# Mutating a minibinder against an Arthrobacter LysR protein

The target is a LysR substrate-binding domain-containing protein from Arthrobacter.

Target sequence: MNSAEQAVSRYLQDPHATVRIAAFNSAGLTYFGPLLQALAGEGCPRLICHDRDVGQDDFPALTADYDLVIAHRLEHSSPWPESVTALPLVREPLDVAMSDRHRLANAPSVGVTDLIEEQWVSVQDGFPLVPALQAIAVHAGQSLNVTHRINEFCIAAAIVSAGPAIALMPRHTAFSPPGSGIVLKSIDDLPLARRVDILCRPEALHRTAVQHVVSTLQGTVIHTEPQRRILC

Starting minibinder: MRELRRQLKSAYKEVKRELKKVKKKGNSKKNKFRAKQLRYIIKELARYLKNLDKGVSKSAVEYLIRLAKRVIKKIRR

Predicted complex (target, then binder):
Amino acid sequence: MNSAEQAVSRYLQDPHATVRIAAFNSAGLTYFGPLLQALAGEGCPRLICHDRDVGQDDFPALTADYDLVIAHRLEHSSPWPESVTALPLVREPLDVAMSDRHRLANAPSVGVTDLIEEQWVSVQDGFPLVPALQAIAVHAGQSLNVTHRINEFCIAAAIVSAGPAIALMPRHTAFSPPGSGIVLKSIDDLPLARRVDILCRPEALHRTAVQHVVSTLQGTVIHTEPQRRILC
Amino acid sequence: MRELRRQLKSAYKEVKRELKKVKKKGNSKKNKFRAKQLRYIIKELARYLKNLDKGVSKSAVEYLIRLAKRVIKKIRR
């Protein structure tokens, strides 16, 4: 093995290499802390975390600057381009968030027709919730009443808890903690979900340190995912 | 951008053809609702087509096209 091949092997096999990871805000909130704790030991890569809240179309380009990108898209949207490697991480249903004083708060679930006259919180163009609200409008055959445009789920939660506006939120993320004044309702006749995937350049997975972070992240998701309710 | 515009125009024409078929089937509650859905989709496809050069989300456009095709498939059953 010549000296160039030895240098490449050392680079690929370095267990302590720096791995740069970017994530959208709610993924960073959920996964960065547990991931860093799991990688604190000897023999672990040095992880550098960034939050990058971009539209769906912009996540693949981040792989030029980061070894790993935690990205999201609406289920049934176009797949990620073939120029990146995409590894599934989690599928998360989207529910309707509403005040616990909302007229539908005590219903076990809702249908699209229950929602068409409501005030809606939406997001900016390019974010996955725009297509999700579009799906509701298409199913209903009419426009929804969008009164607020908020990209941050925590801000949307504050608006929703005040009533009367409603929003779509990921079921399993902690945007509606106990005591928040918010309840989540599934939409029976239009199941919506987002997919959370790890994106990287294809060659990034040749690095032992990158593989270690991916495996650890996949294990972190298993331990941090809410248990699926049997009655759901 | 040229490919996305072509896809939008194709979807627009397909939804318009389906609306004509639904209108010929009469004025049942089912057909009125189907026509309402198709008219909404046509309006949204036209809006995206008009604004395509103004930086609309590619993924949002593609998703609307997929929704349109799913509605047509359901109607044809």
């Amino acid at each position: 093995m010549n000296s160039a091949e030895q240098a490449v092997s050392r680079y690929l096999q370095d267990p302590h290499a720096t791995v740069r990871i970017a994530a959208f805000n709610s993924a960073g909130l959920t996964y960065f802390g547990p991931l860093l704790q799991a990688l604190a030991g000897e023999g672990c890569p040095r992880l550098i975390c960034h939050d990058r809240d971009v539209g769906q179309d912009d996540f693949p380009a981040l792989t030029a600057d980061y070894d790993l990108v935690i990205a999201h898209r609406l289920e049934h949207s176009s797949p990620w381009p073939e120029s990146v490697t995409a590894l599934p991480l989690v599928r998360e249903p989207l529910d309707v968030a509403m005040s616990d004083r909302h007229r539908l708060a005590n219903a076990p679930s809702v249908g699209v027709t229950d929602l068409i006259e409501e005030q809606w919180v939406s997001v900016q163009d390019g974010f996955p919730l725009v297509p999700a609200l579009q799906a509701i409008a298409v199913h209903a055959g009419q426009s929804l009443n969008v009164t607020h445009r908020i990209n941050e789920f925590c801000i949307a939660a504050a608006i929703v808890s005040a009533g009367p506006a409603i929003a779509l939120m990921p079921r399993h993320t902690a945007f509606s903690p106990p005591g928040s004044g918010i309840v989540l309702k599934s939409i029976d006749d239009l199941p919506l979900a987002r997919r959370v995937d790890i994106l990287c350049r294809p060659e990034a997975l040749h690095r032992t340190a990158v593989q270690h972070v991916v495996s650890t992240l996949q294990g972190t998701v298993i331990h941090t995912e809410p248990q699926r309710r049997i009655l759901c | 951008m040229r490919e996305l515009r072509r896809q939008l125009k194709s979807a627009y024409k397909e939804v318009k053809r389906e609306l004509k078929k639904v209108k010929k089937k009469g004025n049942s509650k089912k057909n009125k609702f189907r026509a309402k859905q198709l008219r909404y989709i046509i309006k949204e496809l036209a809006r995206y087509l008009k604004n395509l050069d103004k930086g609309v989300s590619k993924s949002a456009v593609e998703y609307l096209i997929r929704l349109a095709k799913r509605v047509i498939k359901k109607i044809r059953r």

All structures and binding effects described here come from computation, not experiment.

## Design 1: K36A, A60E and L64R

The starting binder is the first reference, the design against which mutations are judged. Its Lys36, in helix 2, rests against target Gly141 and hydrogen-bonds to Gln142. In binder helix 3, Ala60 grazes target Pro131 and Gln134, while Leu64 lies against that same glutamine.

With all three mutated, the design ranks far lower and has no reliable bound position. Lost contacts or the new charges could be responsible, but their effects cannot be separated. The mutations are discarded.

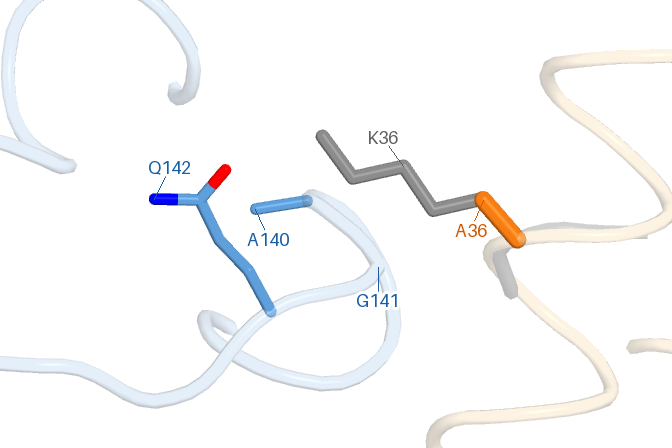
K36A, overlaid on the reference pose near target Ala140, Gly141 and Gln142, with the old side chain gray, the new one orange and target residues blue. Throughout, dashed lines are the polar contacts of just the one model drawn; a bond that most other predictions lack is treated as absent in the text.

## Design 2: S57Y

Binder Ser57, in the loop before helix 3, hydrogen-bonds to target Asp57. Replacing it with tyrosine brings a large predicted loss, and the binder can no longer be placed with confidence. Tyrosine also has a hydroxyl, but its ring probably holds that group too far out to make the same bond. Serine stays.

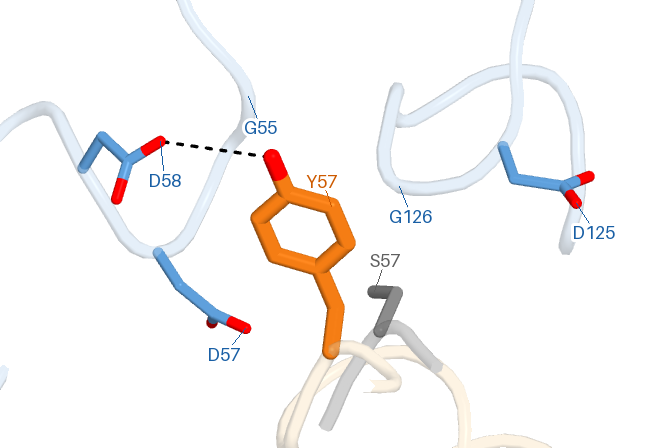
S57Y among target residues including Asp57, Asp58 and Asp125.

## Design 3: I41V

Ile41, in binder helix 2, makes a nonpolar contact with target Val138. Valine shortens it by one carbon, and the design is predicted to bind much more weakly.

Binder Val41 still meets target Val138, but binder Gln37 loses its hydrogen bond to that residue's backbone. The helix may sit differently, although the contacts hardly explain so large a loss. Isoleucine is retained.

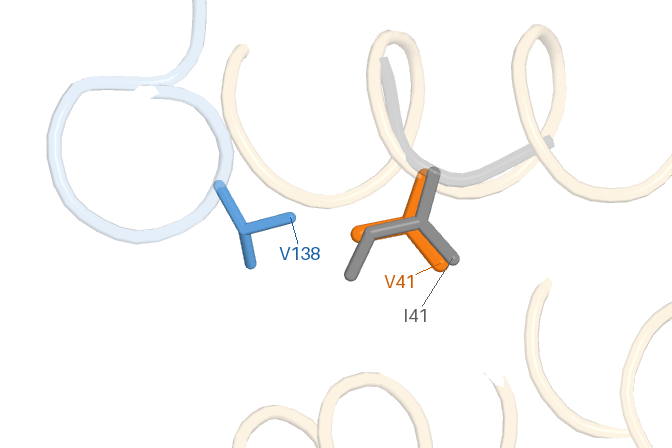
I41V beside target Val138.

## Design 4: Y40M, K58H and Y63A

Binder Tyr40 covers target Ala137, Val138, Gly141, Gln142 and Ser143, while binder Tyr63 covers target Leu74, His76, Ser77, Pro131 and Ala135. Binder Lys58 bonds to target Asp57 through its backbone. The triple mutant ranks lower and is set aside.

Binder His58 keeps the backbone bond, but Met40 loses target Ala137, and Ala63 reaches only target Ser77 and Pro131. Binder Lys36 also loses its bond to target Gln142, and Leu64 its contact with target Gln134. Binder Arg66 and Arg70 now meet target Ser77 and His76, respectively. Removing two broad rings plausibly outweighs these additions, though no mutation is isolated.

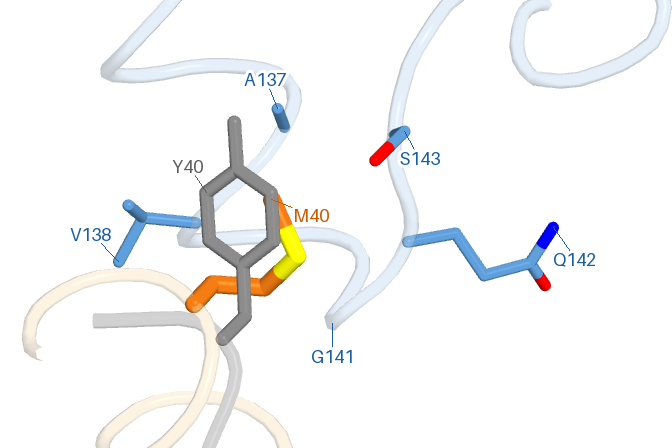
Y40M with target Ala137, Val138, Gly141, Gln142 and Ser143.

## Design 5: R47Y

Arg47, in binder helix 2, only brushes target Gln134. With tyrosine here, the design is predicted to bind more tightly and becomes the reference.

Binder Tyr47 has no persistent contact with the target, so the contacts do not explain the gain. An indirect effect on the binder's fold or charge is possible.

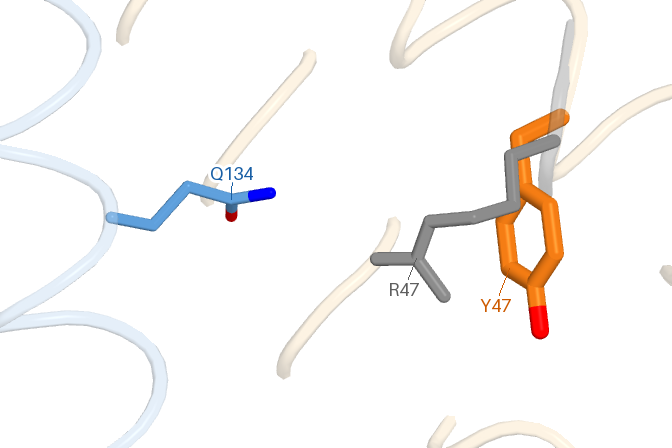
R47Y shown with target Gln134.

## Design 6: R70H

Arg70, in binder helix 3, makes a glancing contact with target His76. Mutation to histidine leaves the ranking essentially unchanged. The new side chain finds no lasting partner on the target, suggesting that the old contact contributes little. The reference keeps arginine.

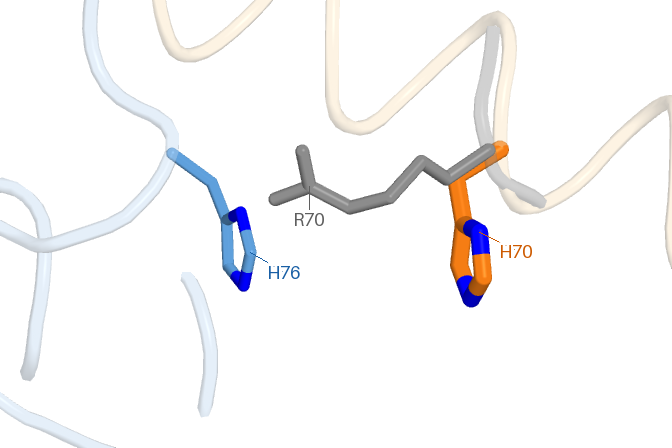
R70H shown with target His76.

## Design 7: K36Q

Binder Lys36, which touches target Gly141 and bonds to Gln142, now changes alone, to glutamine. The result is a predicted loss, so lysine stays.

Binder Gln36 still touches target Gly141, but its hydrogen bonds go to the backbone of target Ala140 and Gly141. These apparently do not replace what lysine supplies, whether that is its original bond, its reach or its positive charge.

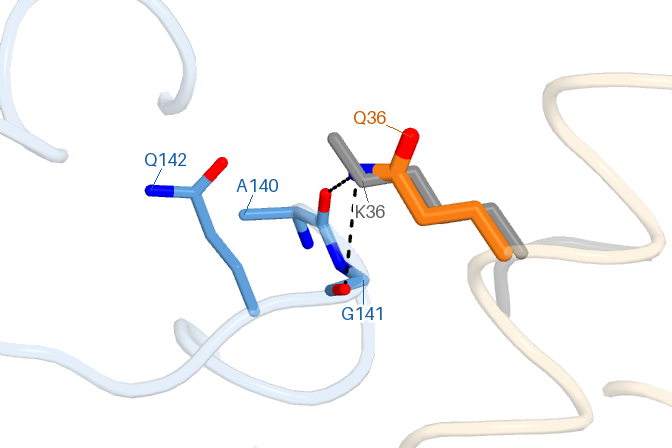
K36Q beside target Ala140, Gly141 and Gln142.

## Design 8: Y63R

Binder Tyr63 spans two stretches of the target, with Leu74, His76 and Ser77 in one and Pro131 and Ala135 in the other. With arginine in its place, the design ranks far lower, yields no dependable complex and is dropped. A flexible, charged side chain is probably a poor substitute for a ring on this partly nonpolar surface.

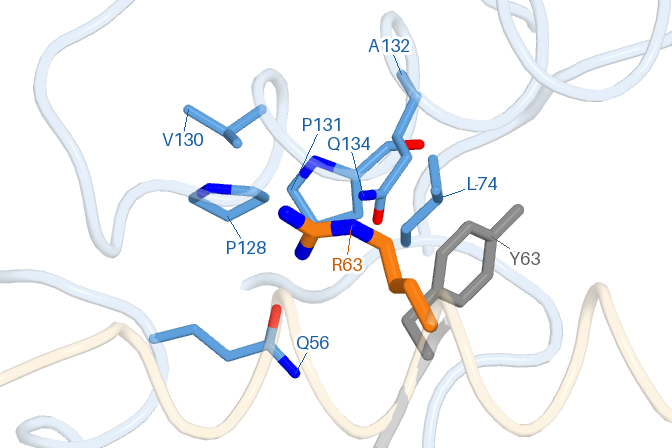
Y63R, overlaid on the reference pose, with target residues including Leu74, Pro131 and Gln134.

## Design 9: E44K

In the reference, Glu44 of binder helix 2 hydrogen-bonds to target Gln134. Lysine reverses its charge, and the predicted loss is large, leaving the binding geometry uncertain.

Lysine cannot accept a hydrogen bond from the glutamine amide, and it adds positive charge to an already basic helix. Either could contribute. Glutamate is kept.

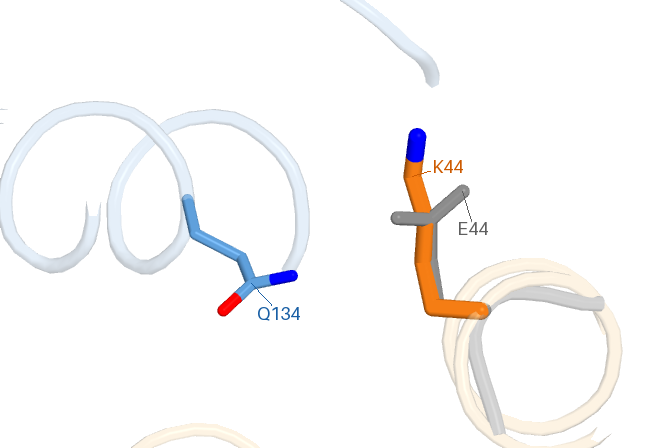
E44K, overlaid on the reference pose beside target Gln134.

## Design 10: E62Q, Y63M and V71W

All three mutations lie in binder helix 3. Glu62 bonds to target Ser78, Tyr63 covers the patch around target Leu74 and Pro131, and Val71 just reaches target Val138.

The design is predicted to bind much more weakly and is not carried forward. No trustworthy pose emerges. Loss of the tyrosine ring would fit designs 4 and 8, but the bulky tryptophan or the missing negative charge may also matter.

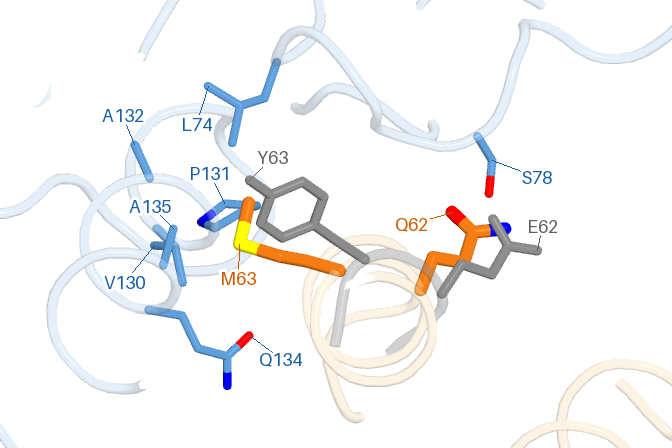
Y63M and E62Q, overlaid on the reference pose, with target residues including Leu74, Ser78, Pro131 and Ala135.

## Design 11: E44I

Binder Glu44, the partner of target Gln134, now becomes a nonpolar isoleucine. The design ranks lower, and the reference stands.

Binder Ile44 only skims target Gln134 and Val138. Binder Tyr48 gains a bond to target Gln134, and binder Ala60 settles against target Pro131, without making up the difference. Together with E44K, this suggests that position 44 benefits from an acidic hydrogen-bond acceptor.

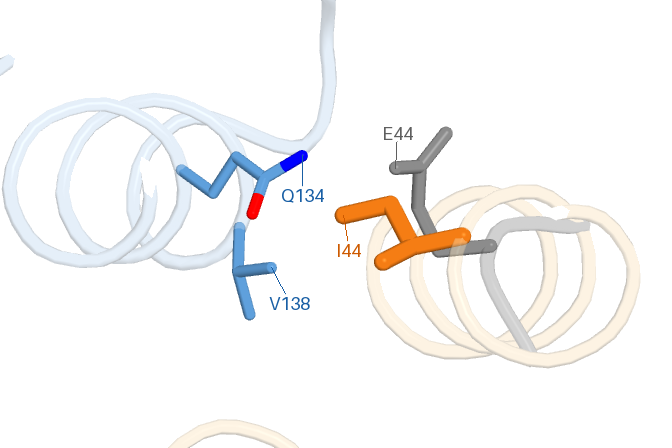
E44I with target Gln134 and Val138.

## Design 12: F33L, A46S and A60E

In binder helix 2, Phe33 rests on target Ala140, while Ala46 has no regular target contact. Binder Ala60 lightly touches target Gln134. Together the mutations give a predicted gain, and all three join R47Y in the reference.

Binder Leu33 only grazes target His139 and Ala140, and binder Ser46 remains without a target partner. Binder Glu60 bonds to the backbone of target Gly126 and lies against Val130, despite the nearby negative charge of target Asp125. These new contacts are a plausible source of the gain, but A60E is not tested alone. It also appears in design 1, a reminder that a group's outcome cannot be assigned to each member.

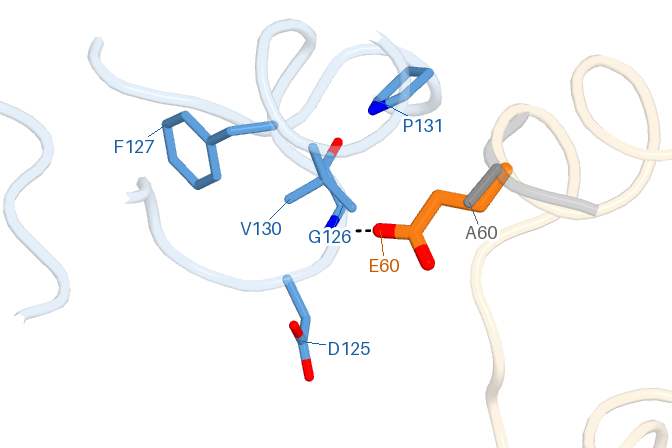
A60E among target Asp125, Gly126, Phe127, Val130 and Pro131.

## Design 13: Q37R

Gln37, in binder helix 2, touches target His139 and bonds to its backbone. With arginine, the design ranks about the same. Binder Arg37 preserves both interactions and adds a bond to the histidine side chain, a benefit perhaps offset by the cost of ordering a longer residue. Glutamine remains.

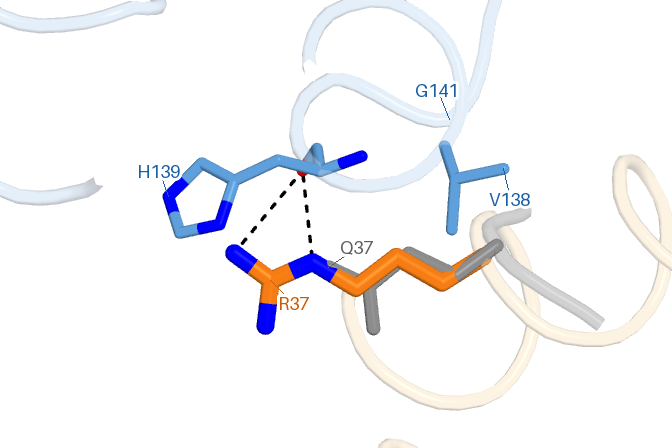
Q37R near target Val138, His139 and Gly141.

## Design 14: L64P

Leu64 sits within binder helix 3, against target Gln134. Proline here causes a large predicted loss, with no well-defined complex. Because proline lacks the backbone amide hydrogen that a helix uses, it probably distorts this segment and displaces neighboring contacts. Leucine stays.

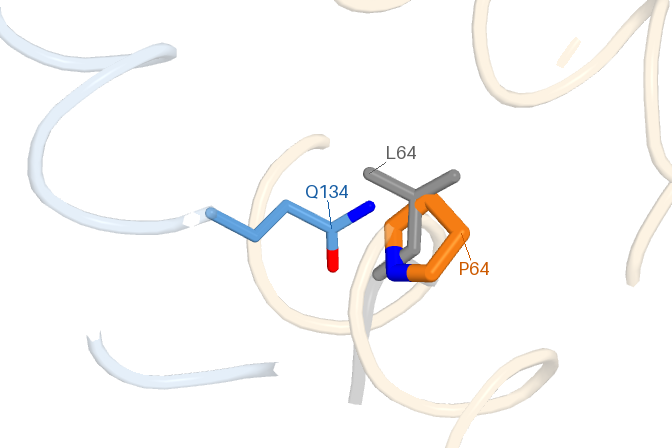
L64P, overlaid on the reference pose beside target Gln134.

## Design 15: R66Y

Arg66, in binder helix 3, bonds to the backbone of target His76 and lies along Ser77 and Ser78. The tyrosine mutant ranks higher and becomes the reference.

Binder Tyr66 trades those interactions for packing against target His76, and binder Leu67 gains contact with target Gln134. A ring against the histidine may be worth more than a hydrogen bond for which water competes.

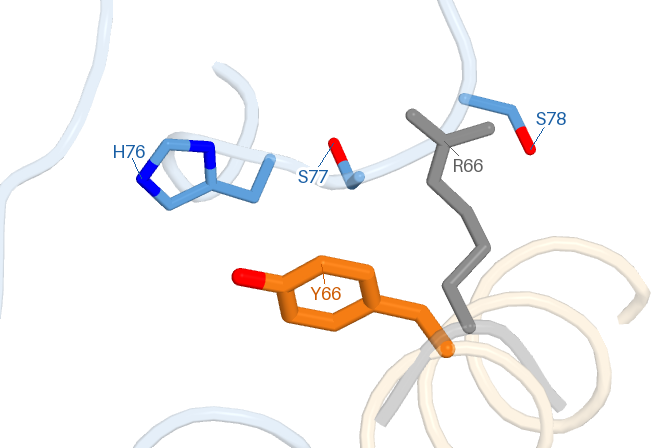
R66Y beside target His76, Ser77 and Ser78.

## Design 16: E60I, E62D and Y66R

Binder Glu60 contacts target Gly126 and Val130, binder Glu62 bonds to target Ser78, and binder Tyr66 leans on target His76. With all three replaced, the design is predicted to bind more weakly and is discarded.

Binder Ile60 touches target Gly126 and Val130 without the hydrogen bond. Binder Asp62 keeps the serine bond, and Arg66 returns to target Ser77 and Ser78. Binder Tyr63 and Leu67 lose target Ala135 and Gln134, respectively. Undoing R66Y probably contributes, though the other mutations may share the cost.

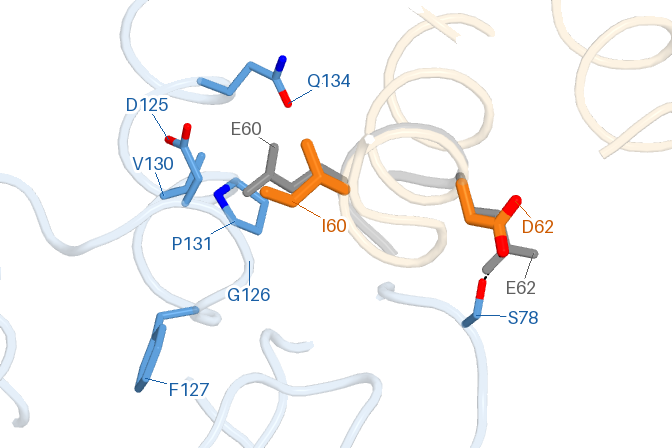
E60I and E62D with target residues including Ser78, Asp125, Gly126 and Val130.

## Design 17: L67A

Leu67, in binder helix 3, nestles against Gln134, Ala135 and Val138 on a target helix. Trimming it to alanine gives a predicted loss. Binder Ala67 retains only a faint contact with target Val138, probably because a methyl group cannot fill the space between the helices. Leucine is retained.

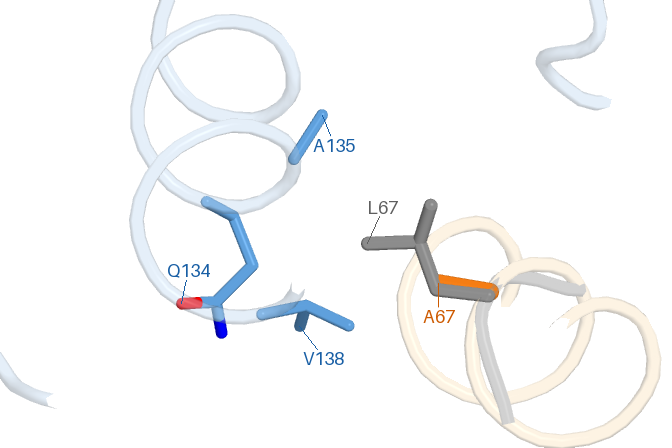
L67A with target Gln134, Ala135 and Val138.

## The final design: F33L, A46S, R47Y, A60E and R66Y

Design 15 is the best overall. It ranks far higher than the starting binder, and its interface is predicted with confidence.

Final sequence: MRELRRQLKSAYKEVKRELKKVKKKGNSKKNKLRAKQLRYIIKELSYYLKNLDKGVSKSEVEYLIYLAKRVIKKIRR

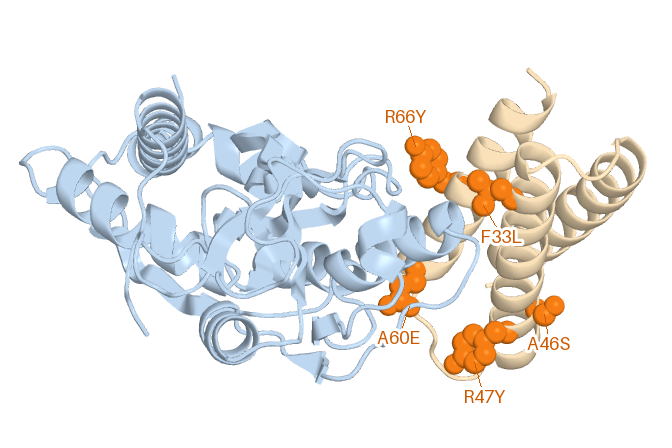
The final complex, with the target pale blue, the binder pale orange and the side chains that differ from the start as orange spheres.

## What this target wants from a binder

The predictions favor substantial nonpolar side chains against the target helix running from Val130 to Ala140, notably binder Ile41 and Leu67. They also favor tyrosines at binder positions 63 and 66, both touching target His76. Binder Tyr40 and Leu64 extend the packing, although the evidence for them comes only from combined mutations or a proline substitution.

Around this core, the favored polar residues are a small serine at binder position 57 for target Asp57, glutamate at 44 for target Gln134, and lysine at 36 for target Gln142. Binder Gln37, Ser59, Glu60 and Glu62 add modelled hydrogen bonds whose individual worth is unresolved. Binder Tyr47 is favored without a clear interface role.

The predictions argue against shrinking binder residues 41 or 67, removing the ring at 63, placing a bulky ring at 57, giving up the acid at 44, or putting proline into the middle of helix 3.